The target was a bacterial HicB-like antitoxin of toxin-antitoxin system domain-containing protein.

Target sequence: MQVTAVLTPDEDGGYVAYNPETGTATQGDSLEEALANLREAVELYLEEFPLKPTGAPIVTMLDVKEHA

Starting nanobody, numbered sequentially along the chain: QVQLVESGGGLVQAGGSLRLACIASGRTYVLSIVAWFRQAPGKEREFVAAINLIRDTTYYGESVKGRFTISRDNAKNTVYLQMNRLKPEDTAVYFCAATVAIDIPSDDEDEYIFWGQGTQVTVSS

Computed backbone of the complex, before any changes:
């Protein structure tokens, strides 16, 4: 099955990978490592908890105002 | 495959301090939250403290807030619980627990996948 991975650069030079379907998150020193760790965390989660069938997340961009 | 082992329990006089350690081994890189729970004889298991390893945030039960501090040492795959100003009512078996999800109530024991065997803490008057 396919699930969503959202990657954010970490302040320490790596990445945090987040899966919104299960609420899992992992860290890695590279994109590839963070994704591999996330895959293992999601698979572990699914062994313990059923996935809620709400459909695939939609990822988009929002314009927001910055306060000065 | 993650294993958690607690250490540092023992007997201490009221007002004293103790530091528990939770040592993780195996695939520790999947863990996102590590927590301490405790169970006194004849009582239900109670949330003590949690640390979110991804967001680096901490949570405490009301009965220990201000006295206990949870922290981590990534190089040793260890989470610590520093317990200060101990009271007889802190007497319990303390369990380390861990999970892979971060979008959870950290005080809900049903969200935790991995559990240690527990370490006894006894606080005498």
């Amino acid at each position: 099955m396919q699930v969503t991975a959202v990657l954010t650069p970490d302040e320490d030079g790596g990445y945090v990978a987040y899966n919104p379907e299960t609420g899992t998150a992992t860290q890695g020193d590279s994109l590839e490592e963070a994704l591999a760790n996330l895959r293992e965390a999601v698979e572990l989660y699914l062994e313990e908890f059923p996935l809620k069938p709400t459909g695939a997340p939609i990822v988009t961009m929002l314009d927001v105002k910055e306060h000065a | 495959q993650v294993q958690l082992v607690e250490s540092g329990g023992g007997l201490v006089q009221a007002g004293g301090s103790l530091r528990l350690a939770c040592i993780a081994s195996g695939r520790t890189y999947v863990l996102s939250i590590v927590a301490w729970f405790r169970q006194a004889p004849g009582k239900e298991r109670e949330f003590v403290a949690a640390i979110n390893l991804i967001r680096d945030t901490t949570y405490y039960g009301e009965s220990v807030k201000g006295r206990f501090t949870i922290s981590r040492d990534n190089a040793k795959n260890t989470v610590y619980l520093q317990m200060n100003r101990l009271k007889p009512e802190d007497t319990a078996v303390y369990f380390c627990a861990a999970t892979v999800a971060i979008d959870i109530p950290s005080d809900d024991e049903d969200e935790y996948i991995f559990w240690g065997q527990g370490t006894q803490v006894t606080v005498s008057s």

All structures and outcomes here were predicted computationally, and none was verified by experiment.

The first variant changed I to L at positions 102 and 113 of the nanobody's CDR3 and was predicted to impair binding. I102 had rested against target Y18 and A25, and I113 against target E48 and F49. The variant could not be placed reliably, perhaps because one of these sites preferred a beta-branched side chain.

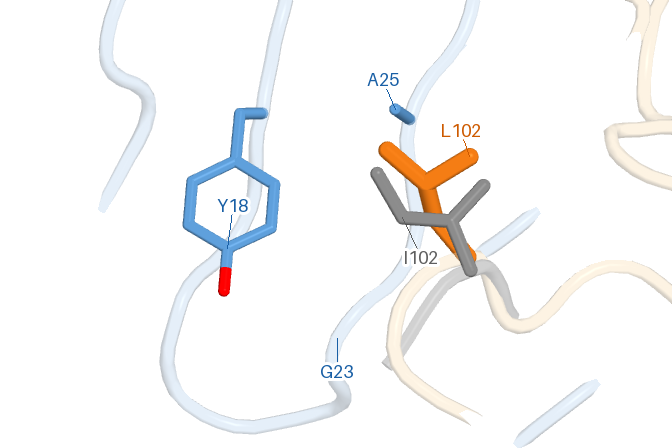
I to L at position 102, with the old side chain gray, the new one orange, and target Y18, G23 and A25 blue. The close-ups each come from a single predicted structure, whose polar contacts are dashed; the text counts only contacts that most of the models share.

V to Y at position 100 with E to M at position 111, both in CDR3, was predicted to be strongly deleterious. V100 had sat against target T24 and Y45, whereas E111 only grazed target F49. No dependable pose emerged; crowding by the tyrosine was a plausible cause.

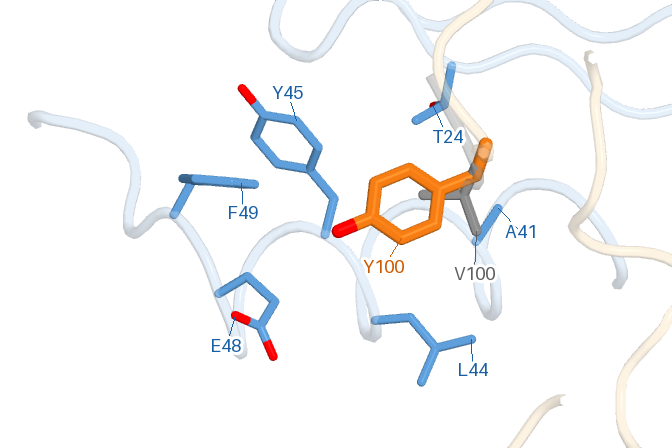
V to Y at position 100, with target T24, L44 and Y45.

Next came R to D at position 55 in CDR2, with V to P at position 100 and F to I at position 114 in CDR3, together predicted to stabilize the complex. P100 kept valine's contacts and also reached target A41 and L44, suggesting that its compact ring suited this hydrophobic helix face. Binder S32 gained a hydrogen bond to the target's A25 backbone. Neither residue at 55 made lasting contact, and I114 largely lost phenylalanine's packing against target L44. This became the parent sequence.

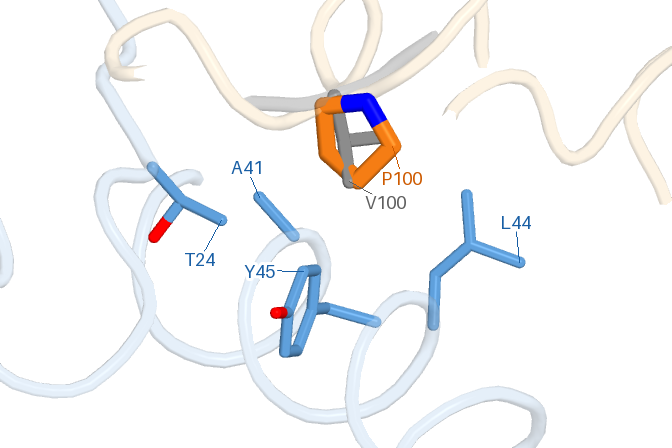
V to P at position 100, with target T24, A41, L44 and Y45.

Y to N at position 29 in CDR1 plus I to F at position 54 in CDR2 was predicted to destabilize the complex. Y29 had lain against target N37 and E40, hydrogen bonding to the latter; the shorter asparagine merely brushed T26 and N37. F54 retained target A25 and T26 but lost V16 and Q27.

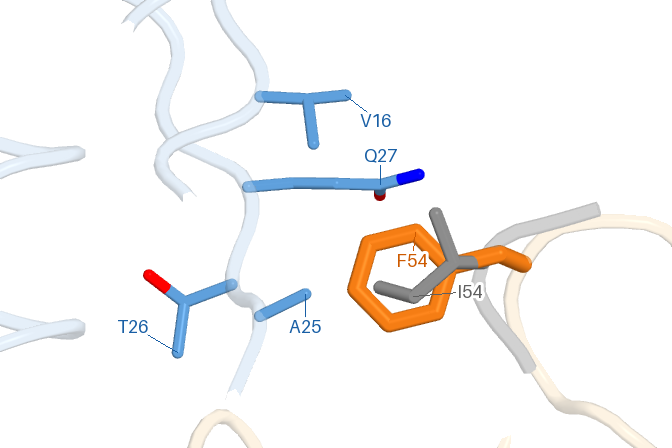
I to F at position 54, with target V16, A25, T26 and Q27.

Changing V to T at position 30 in CDR1 and A to P at position 101 in CDR3 was predicted to impair binding severely. V30 had nestled against target E40, A41 and L44, and A101 against target Y45. The new arrangement was uncertain, but a buried hydroxyl or a stiffened loop could have been costly.

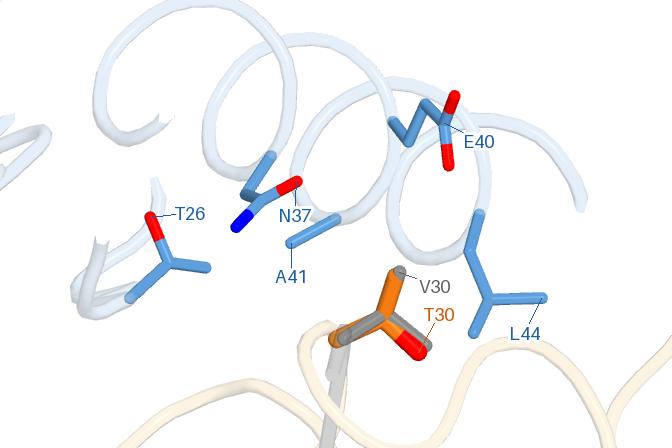
V to T at position 30, with target E40, A41 and L44.

Within CDR3, P to Y at position 100, D to T at position 103 and E to L at position 111 were jointly predicted to be highly deleterious. No reliable pose remained. Besides replacing the proline ring, the variant removed D103, which had hydrogen bonded to target Y18 and paired with the target backbone at G23.

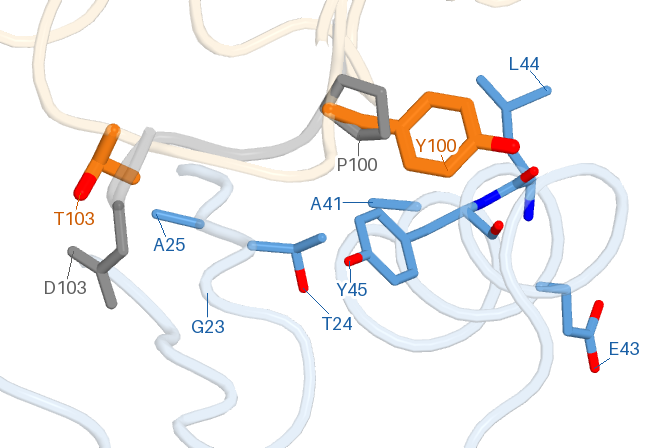
P to Y at position 100 and D to T at position 103, overlaid on the parent pose with target G23, T24 and Y45.

With I to V at position 54 and P to L at position 100, the complex was predicted to be greatly destabilized. Its geometry was unclear, though valine may have covered less of the target strands around V16 and T26, and leucine may have overfilled proline's site.

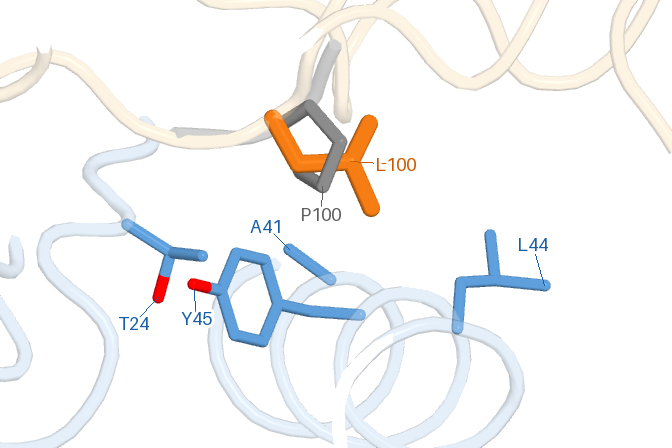
P to L at position 100, with target T24, A41, L44 and Y45.

I to V at position 102 and P to D at position 105, both in CDR3, were together predicted to be beneficial. V102 preserved the packing against target Y18 and A25 and the backbone hydrogen bond to target G23, while position 105 made no consistent contact before or after. The contacts did not explain the gain. Both mutations entered the parent sequence.

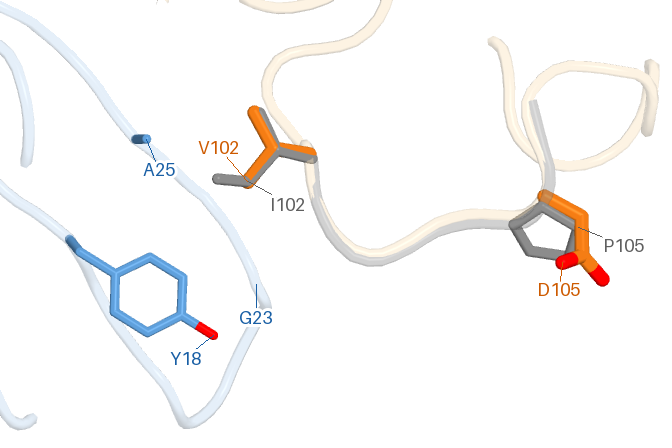
I to V at position 102 and P to D at position 105, with target Y18, G23 and A25.

Combining S to Y at position 32 in CDR1, I to L at position 54 and A to Y at position 101 was predicted to impair binding sharply. The small S32 and A101 had contacted target A25 and Y45, respectively. Tyrosines may not have fitted there, though no trustworthy pose showed this.

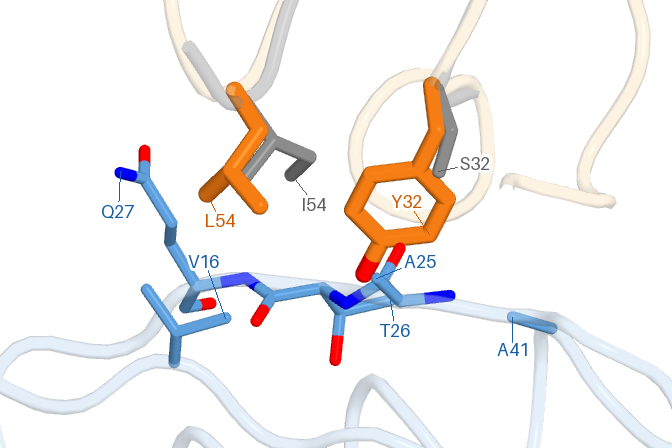
I to L at position 54 and S to Y at position 32, overlaid on the parent pose with target V16, A25 and T26.

R to S at position 27 in CDR1, V to A at position 30 and D to L at position 103 were predicted to be very deleterious together. Serine could not reproduce R27's salt bridge to target E40, alanine offered less hydrophobic surface, and leucine's side chain could not hydrogen bond to target Y18. Any of these might have explained the lack of a convincing pose.

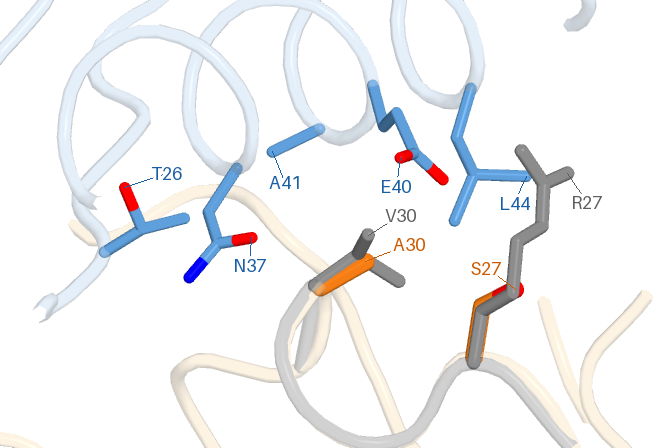
V to A at position 30 and R to S at position 27, overlaid on the parent pose with target E40, A41 and L44.

For Y to S at position 29 with P to V at position 100, the predicted effect was deleterious. S29 hydrogen bonded to target N37 but gave up E40. V100 touched the same target residues as proline, yet binder S32 lost its bond to the target's A25 backbone.

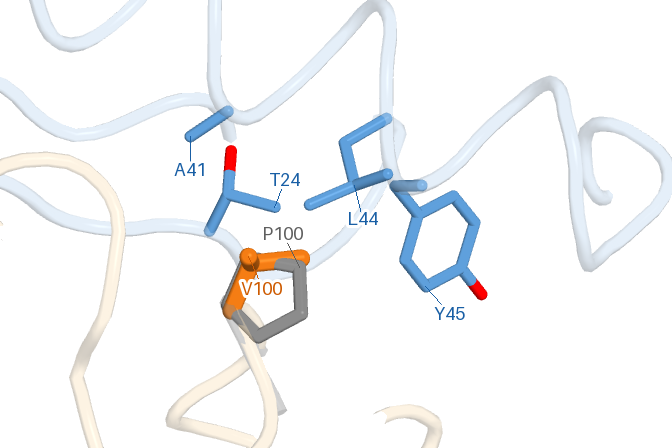
P to V at position 100, with target T24, A41, L44 and Y45.

A CDR3 variant carrying D to S at position 103, D to N at position 110 and I to R at position 113 was predicted to destabilize the complex substantially. It had no well-defined pose. Since D110 had only skimmed target F49, likelier causes were losing D103's carboxylate beside target Y18 or replacing I113's hydrophobic surface with a charge.

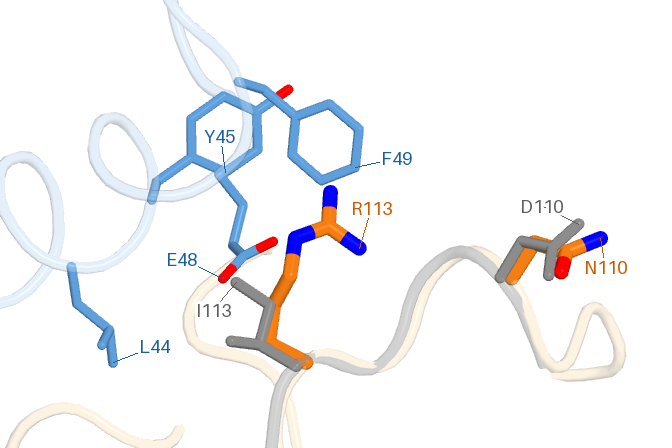
I to R at position 113 and D to N at position 110, with target E48 and F49.

Pairing V to K at position 30 with P to L at position 100 was predicted to impair binding greatly. Both original residues had leaned on target A41 and L44, where charge or extra bulk was probably unwelcome, although the new contacts could not be established.

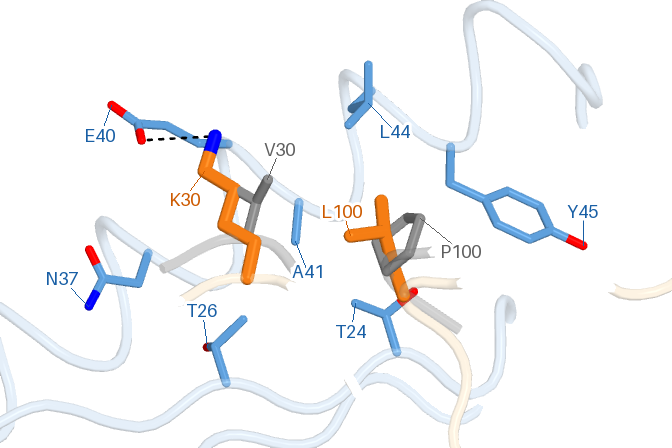
P to L at position 100 and V to K at position 30, with target E40, A41, L44 and Y45.

V to M at position 30, S to F at position 32 and V to S at position 102 were collectively predicted to be severely deleterious. The pose was uncertain. Methionine and phenylalanine may have crowded the interface, while serine offered little hydrophobic surface to target Y18.

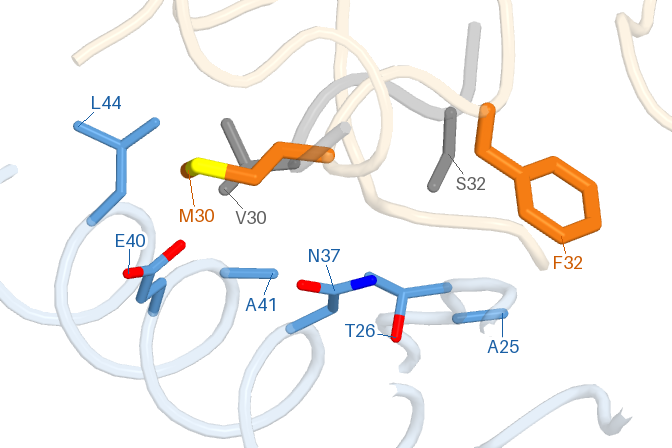
V to M at position 30 and S to F at position 32, with target A25, A41 and L44.

Reverting P to V at position 100 and V to I at position 102 was predicted to impair binding. Position 102 kept its contacts, but V100 no longer reached target A41, and binder S32 again lost its hydrogen bond. New packing of binder I113 against target L44 apparently did not compensate.

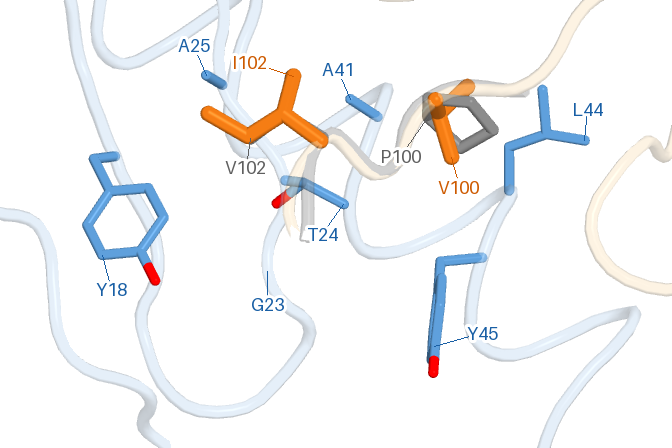
P to V at position 100 and V to I at position 102, with target Y18, A25, A41 and Y45.

S to F at position 32 alongside P to I at position 100 was predicted to destabilize the complex strongly. No credible pose was found. Both mutations enlarged residues beside the target strand at T24 and A25, again suggesting limited room.

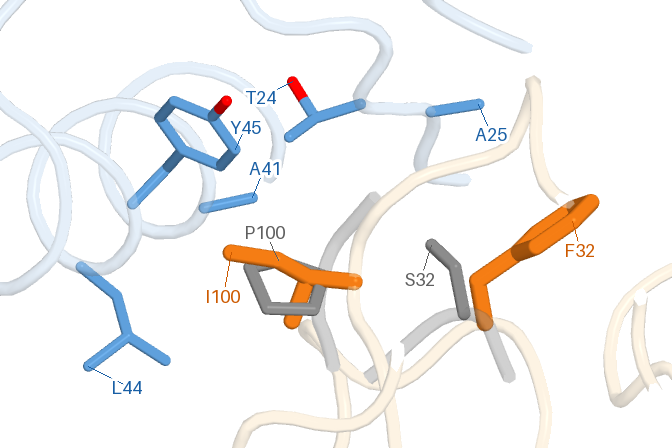
P to I at position 100 and S to F at position 32, with target T24, A25 and Y45.

R to K at position 27 with S to A at position 32 was predicted to improve binding. K27 maintained the salt bridge to target E40 and also packed against it. A32 only brushed target A25, whose backbone now hydrogen bonded with that of binder P100. Small size thus seemed more important at 32 than the hydroxyl, although neither mutation was tested alone. Both were kept.

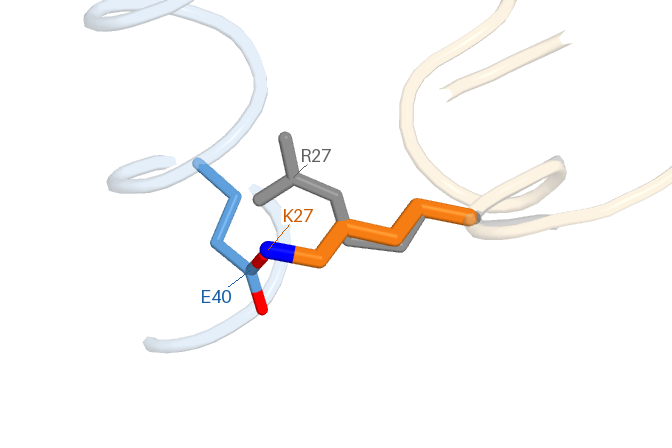
R to K at position 27, with target E40.

That variant was the best overall, predicted to bind far better than the starting nanobody: QVQLVESGGGLVQAGGSLRLACIASGKTYVLAIVAWFRQAPGKEREFVAAINLIDDTTYYGESVKGRFTISRDNAKNTVYLQMNRLKPEDTAVYFCAATPAVDIDSDDEDEYIIWGQGTQVTVSS

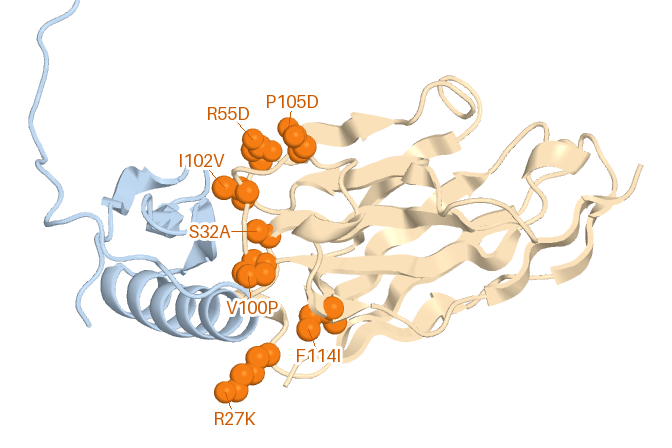
The final complex, with the target pale blue, the binder pale orange and side chains differing from the start as orange spheres.

Along the target helix, the predictions favored a binder with a positive charge at 27 and tyrosine at 29 to engage target E40, and compact nonpolar residues at 30, 100 and 101, particularly proline at 100, against target A41, L44 and Y45. Hydrophobic I113 covered target E48 and F49. On the target strands, they favored isoleucine at binder position 54, a small residue at 32, a beta-branched hydrophobic residue at 102 and aspartate at 103, the last two meeting target Y18 and pairing with the G23 backbone. They argued against bulk at 32 and 100, polar residues at 30 and short side chains at 29, though every variant combined mutations, so each single-position preference remained an inference.